Mutating a nanobody against a DUF6957 family protein

The target is a DUF6957 family protein from Marinobacter.

Target sequence: MNADTIVRNWYLVDFTQDGKRLEKRVLWGIVVEDRKGRWIPGDWCCTSLVLEEFEDQLFKTRNSLYQADGEGIRMEAPVETVELLRAGYSPDQWEALASIRSTLNSGSTGDS

Starting nanobody, numbered sequentially along its chain: EVQLVESGGGLVQAGGSLRLSCVASGIFSNIDGMAWYRQPPGNERDWVATIEQRSTDYADSVKGRFTVSRDNAKNTLYLQMNSLEPEDTATYYCWDDWLEIWGQGTLVTVSS

Computed backbone of the complex, before any changes:
Amino acid sequence: MNADTIVRNWYLVDFTQDGKRLEKRVLWGIVVEDRKGRWIPGDWCCTSLVLEEFEDQLFKTRNSLYQADGEGIRMEAPVETVELLRAGYSPDQWEALASIRSTLNSGSTGDS
Amino acid sequence: EVQLVESGGGLVQAGGSLRLSCVASGIFSNIDGMAWYRQPPGNERDWVATIEQRSTDYADSVKGRFTVSRDNAKNTLYLQMNSLEPEDTATYYCWDDWLEIWGQGTLVTVSS
Repeated sequence: MNADTIVRNWYLVDFTQDGKRLEKRVLWGIVVEDRKGRWIPGDWCCTSLVLEEFEDQLFKTRNSLYQADGEGIRMEAPVETVELLRAGYSPDQWEALASIRSTLNSGSTGDS
Repeated sequence: EVQLVESGGGLVQAGGSLRLSCVASGIFSNIDGMAWYRQPPGNERDWVATIEQRSTDYADSVKGRFTVSRDNAKNTLYLQMNSLEPEDTATYYCWDDWLEIWGQGTLVTVSS
């Protein structure tokens, strides 16, 4: 199979809600090559739902086949985090953002 | 409740054009896959077109005549149908990968 898009530094994110897996997952990564002309190399990419996974880190969405190159991270995340992925924040970035927000919210609550 | 509502169907002469709309209520997702399917009278539901992010794909029978597009601000999927043929007569349905739901359908009739 020839992939449409190659990504590196990738995350495969399985979403949860109320502690339960939703059976919804997306791939996030940095574009190495895109044969469909959607991205240029170095752009971030967040896919639509990954419907199928093949050997050698190939991931299929409805329209496209993605090759995840090199090492990546497979993780779970609350479904509301999809908005951060789609805004271009990698999981390591929004985890840092969530930690900063938690610290600020705790300080606000503690003022009382 | 989350719903998909198709509109824009009707009666059109062969060679004519129609533009279908599908309005989605609910989850913000301007990059999830959405698709058009159609069900000709007495037949199975067939895939027509898909849009995933900035990538589109079409069934061979409609390629070059149909264009799928999305208005993210209105959360609306469009299908522009040109050079319509009697074989395009069907009920057209939209599908959203994230929501995993169908719309109610909109009937397109192409007369000779």

Every structure and outcome here is a computed prediction, and none is a laboratory measurement.

The first variant changes the nanobody's Asp32 to Ser and Arg54 to Tyr. Asp32, in CDR1, forms a salt bridge with the target's Arg86, while Arg54, in CDR2, only grazes the target's Arg38 and Trp39. The pair is predicted to weaken binding, and the starting design remains the incumbent, the best so far. No reliable pose emerges. Losing the salt bridge is a plausible cause, but this variant cannot separate the mutations.

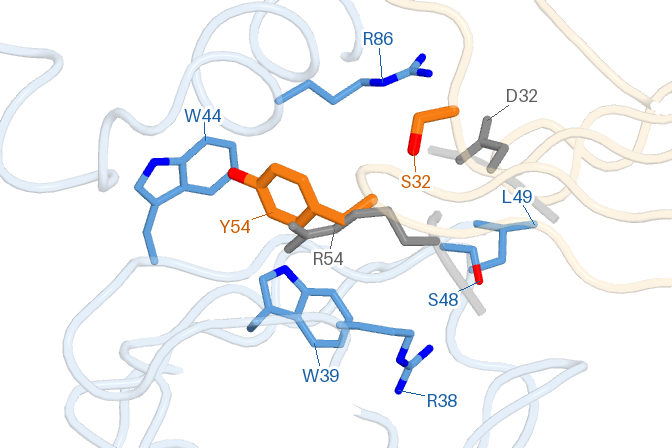
Asp32 to Ser and Arg54 to Tyr near the target's Arg86, Arg38 and Trp39, with old side chains gray, new ones orange and target residues blue. Only one of the repeated predictions is pictured each time, with dashes for its possible hydrogen bonds; the text follows the consensus of the predictions, so the two can differ.

Ser55 in CDR2 hydrogen-bonds to the target's Lys36 and lies against its Arg38. Mutating Ser55 to Ala leaves predicted binding about the same, and the incumbent stays. Alanine keeps the Arg38 contact, and its backbone hydrogen-bonds to the target's Asn63, so the hydroxyl appears dispensable.

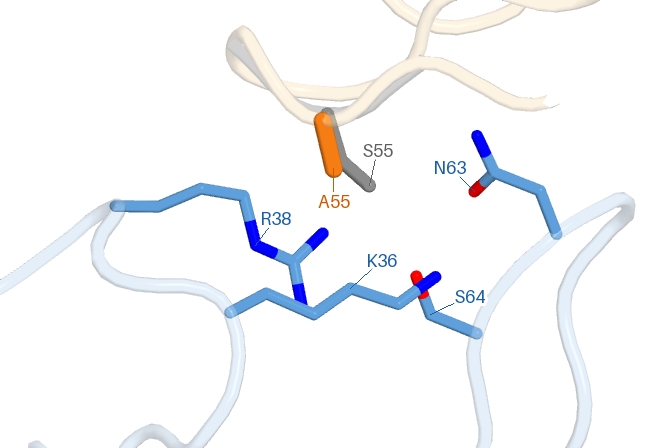
Ser55 to Ala, with the target's Lys36, Arg38 and Asn63.

Next, Asp32 to Asn alters the partner of the target's Arg86, and Thr56 to Ser alters a CDR2 residue that brushes the target's Asn63. The calculation disfavors this variant and cannot place it with confidence. Asparagine has roughly the shape of aspartate without the charge, which suggests that the charge matters, although Ser56 may contribute.

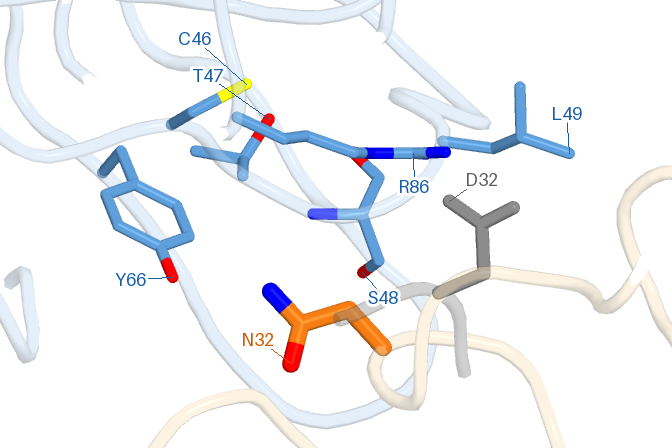
Asp32 to Asn near the target's Arg86, with the variant laid onto the incumbent's pose.

Gln53 to Val is then paired with Asp97 to Asn. Gln53, in CDR2, rests against the target's Trp39 and Cys46 and hydrogen-bonds to the Cys46 backbone. Asp97, in CDR3, forms a salt bridge with the target's Arg62. Binding is predicted to weaken, and the pose becomes uncertain. Valine has no side-chain hydrogen bonds and asparagine has no charge, so either could be responsible.

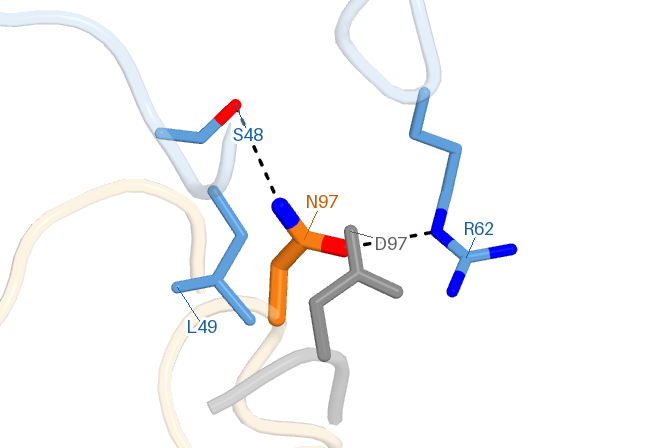
Asp97 to Asn, with the target's Ser48, Leu49 and Arg62.

Another variant combines Gln53 to Leu, at the contact with the target's Trp39 and Cys46, with Trp98 to Asp in CDR3. Trp98 nestles among the target's Phe15, Lys24, Leu49, Val79 and Val82, and its backbone hydrogen-bonds to Lys24. The variant is disfavored and has no dependable pose. A small, charged side chain probably suits this largely hydrophobic patch poorly, though Leu53 may share the cost.

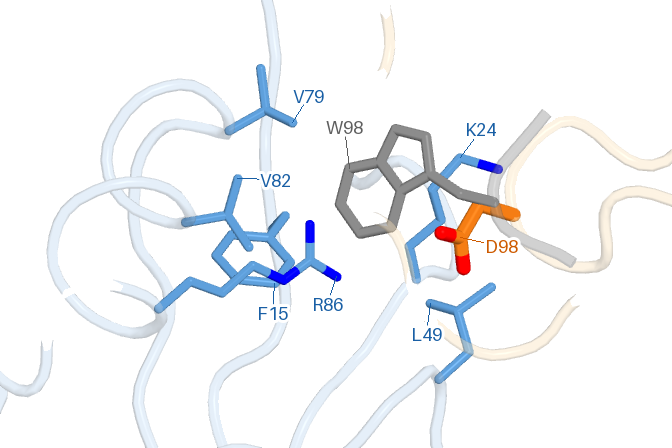
Trp98 to Asp among the target's Phe15, Leu49, Val79 and Val82, with the variant laid onto the incumbent's pose.

Arg54 to Tyr now appears alone, replacing the arginine that skims the target's Arg38 and Trp39. The calculation is essentially indifferent, and the starting design stands. Tyrosine makes only a glancing contact with Arg38. This points to Asp32 to Ser as the likely source of the first variant's loss.

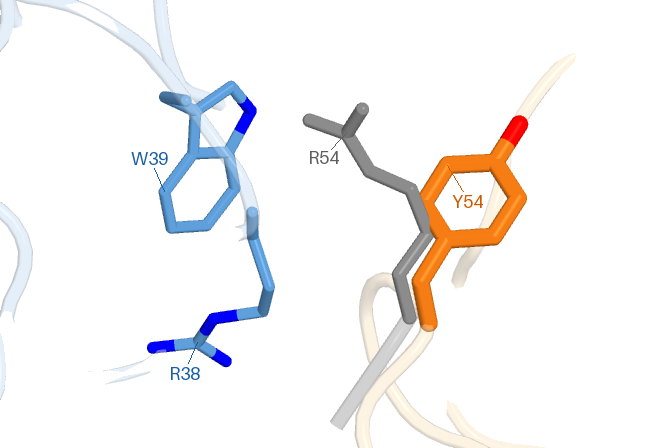
Arg54 to Tyr, with the target's Arg38 and Trp39.

Gly33 in CDR1 scarcely reaches the target's Ser48. Gly33 to Thr is predicted to strengthen binding greatly, and this variant becomes the incumbent. Threonine sits against Ser48, and the pose shifts. The nanobody's Asp97 now contacts Ser48 and hydrogen-bonds to the backbone of the target's Leu49, which the nanobody's Glu100 also touches. In CDR2, Glu52 gives up its contacts with Ser48, and Gln53 leaves the target's Trp39. The added side chain may fill a gap and seat CDR3 better.

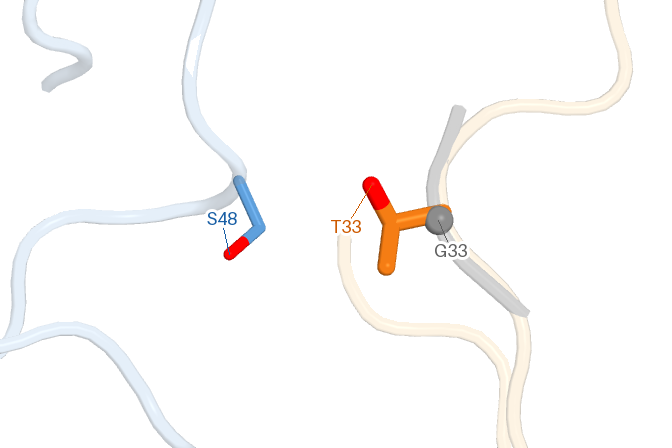
Gly33 to Thr beside the target's Ser48, with the previous nanobody laid onto the new pose.

On this background come Asn30 to Asp and Asp97 to Pro. Asn30, in CDR1, has no persistent target contact, whereas Asp97 has its new contacts with the target's Ser48 and Leu49. The calculation strongly disfavors the pair and finds no convincing pose. Proline removes the carboxylate and constrains the backbone, making it the likelier cause, but its effect is not isolated.

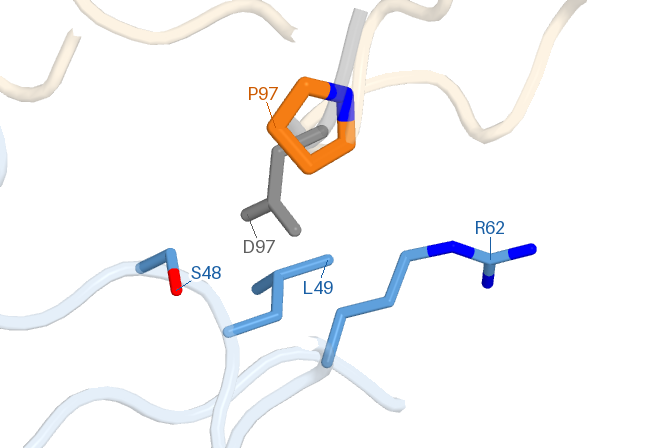
Asp97 to Pro near the target's Ser48, Leu49 and Arg62, with the variant laid onto the incumbent's pose.

In the shifted pose, the nanobody's Arg54 forms a salt bridge with the target's Asp43, lies against its Trp44 and hydrogen-bonds to the Trp44 backbone. Arg54 to Trp is predicted to weaken binding. Tryptophan keeps the packing but loses both polar interactions. That would explain why an aromatic residue costs something here, whereas tyrosine was tolerated before those interactions existed.

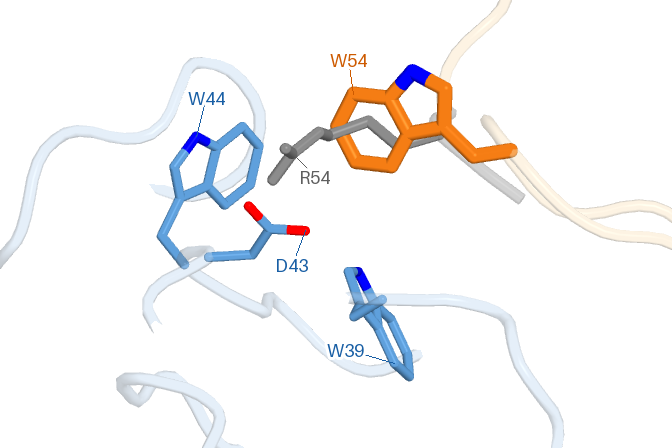
Arg54 to Trp, with the target's Trp39, Asp43 and Trp44.

Asn30 to Ser is next combined with Ser55 to Gly. Asn30 has no lasting contact, and Ser55 now only brushes the target's Arg38 and Trp39. The calculation favors this variant, which becomes the incumbent with Thr33 retained. Neither new residue touches the target consistently, although the nanobody's Arg54 gains contact with Trp39. Glycine may let CDR2 settle, but the contacts do not show which mutation helps.

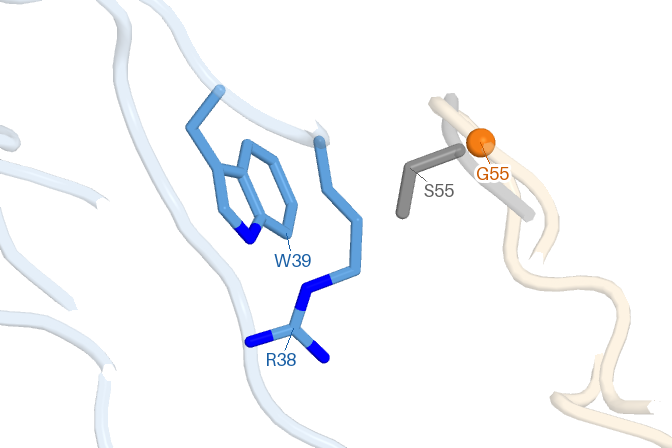
Ser55 to Gly, with the target's Arg38 and Trp39.

Glu100 in CDR3 forms a salt bridge with the target's Lys24 and leans on its Leu49. With Glu100 to Asp, predicted binding weakens sharply. Aspartate loses both contacts and merely grazes the target's Arg62. The charge is unchanged, so the side chain, shorter by one methylene, probably lacks the reach.

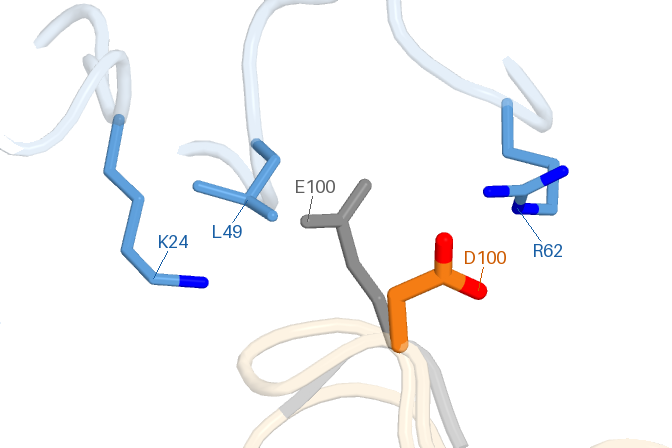
Glu100 to Asp, with the target's Lys24, Leu49 and Arg62.

The nanobody's Glu52 now forms a salt bridge with the target's Arg38. Glu52 to Asn is strongly disfavored, leaving no trustworthy pose. Asparagine is both neutral and shorter, and either property could break the pairing.

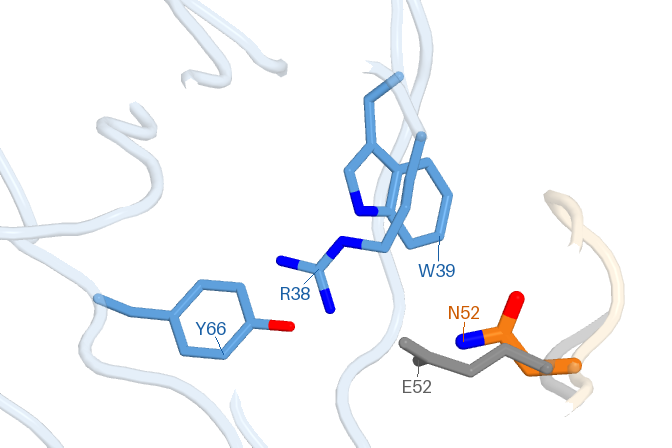
Glu52 to Asn near the target's Arg38, with the variant laid onto the incumbent's pose.

Glu52 to Asp changes the same partner of the target's Arg38, while Trp98 to Tyr changes the ring in the patch around the target's Phe15 and Leu49. Together they are predicted to weaken binding greatly, and the placement is uncertain. Both keep their chemical class but shrink, so lost reach, poorer filling or both may be at work.

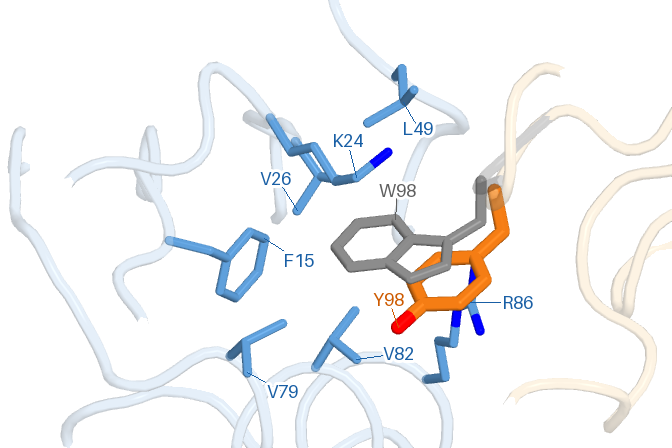
Trp98 to Tyr among the target's Phe15, Leu49, Val79 and Val82, with the variant laid onto the incumbent's pose.

Asp32 to Gln and Trp98 to Met follow, at the salt bridge to the target's Arg86 and at its hydrophobic patch. The calculation weighs heavily against this variant, which has no settled pose. Glutamine lacks the charge, and flexible methionine may not replace a broad, flat ring, but their effects cannot be separated.

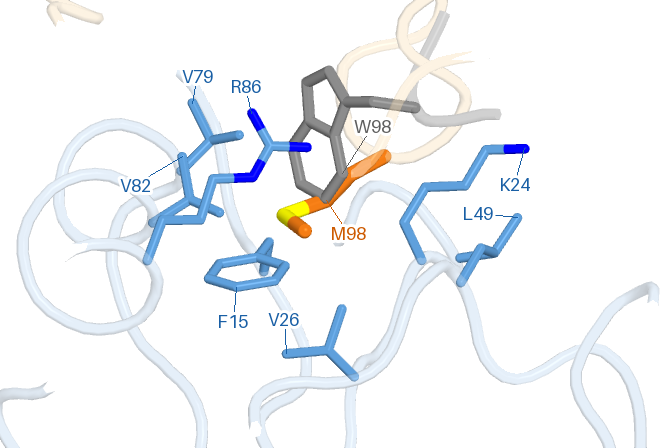
Trp98 to Met, with the target's Phe15, Lys24, Leu49, Val79 and Val82.

Arg54 to Phe is tested with Glu100 to Tyr. Arg54 pairs with the target's Asp43 and touches its Trp39 and Trp44, while Glu100 pairs with its Lys24 and touches its Leu49. Predicted binding weakens markedly, and no reliable pose is found. Aromatic rings cannot form these salt bridges, a likely cause that agrees with the single mutations at both positions in this pose.

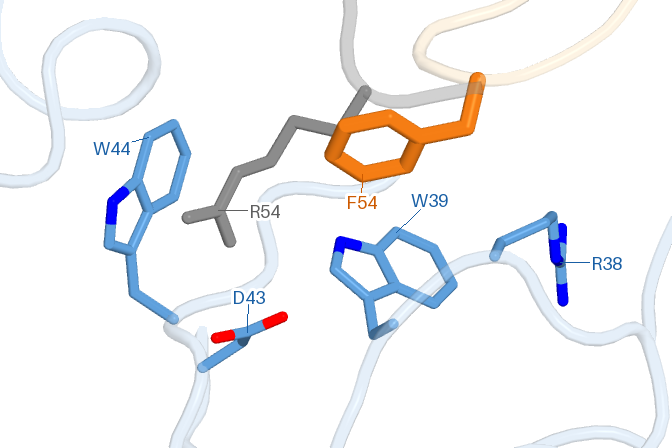
Arg54 to Phe, with the target's Trp39, Asp43 and Trp44.

Ile31 to Leu and Trp95 to Leu change a CDR1 residue lying against the target's Arg86 and a CDR3 residue lying against its Arg62. This variant is predicted to strengthen binding and becomes the incumbent. Each leucine keeps its predecessor's contact. Elsewhere in the nanobody, framework Trp47 meets the target's Asn63, and Asp57 in CDR2 touches the target's Lys36 and hydrogen-bonds to Asn63, while Thr50 loses its hydrogen bond to Asn63. The leucines may allow a closer fit, though neither can be credited alone.

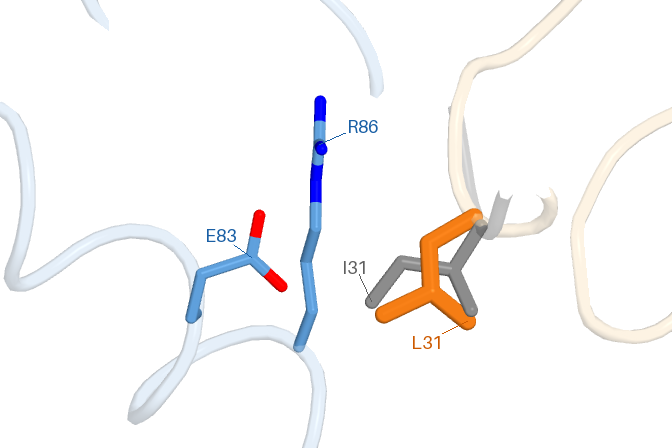
Ile31 to Leu, with the target's Glu83 and Arg86.

This incumbent is the best design overall. It carries Asn30 to Ser, Ile31 to Leu, Gly33 to Thr, Ser55 to Gly and Trp95 to Leu. The calculation strongly favors it over the start and is confident of its interface.

Final nanobody: EVQLVESGGGLVQAGGSLRLSCVASGIFSSLDTMAWYRQPPGNERDWVATIEQRGTDYADSVKGRFTVSRDNAKNTLYLQMNSLEPEDTATYYCLDDWLEIWGQGTLVTVSS

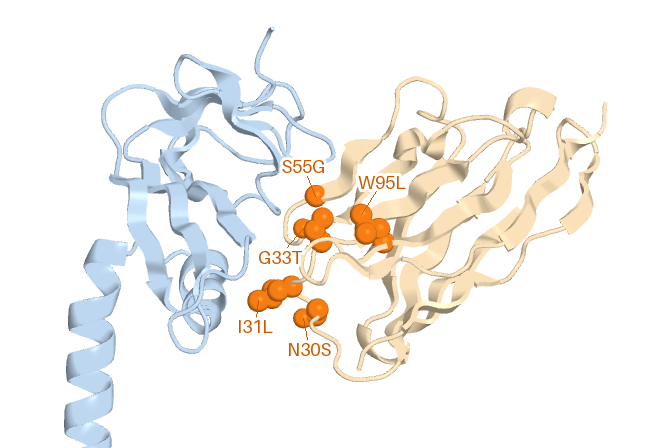
The whole final complex, with the target pale blue, the nanobody pale orange and side chains that differ from the start as orange spheres.

Against this target, the predictions favor a binder that meets a largely basic surface with well-placed acids: Asp32 for the target's Arg86, Glu52 for Arg38, Asp57 for Lys36, Asp97 for Arg62, and the long side chain of Glu100 for Lys24. The target's Asp43 calls for the opposite charge, supplied by Arg54. The patch around its Phe15, Leu49, Val79 and Val82 appears to suit the large ring of Trp98. The evidence is most direct for the nanobody's positions 52, 54 and 100, since 32, 97 and 98 changed only alongside other mutations and 57 never changed.

The predictions also favor threonine over glycine at position 33, against the target's Ser48, along with the pairs Ser30 with Gly55 and Leu31 with Leu95. They argue against neutralizing or shortening the salt-bridging acids, replacing an engaged Arg54 with an aromatic residue, or shrinking Trp98.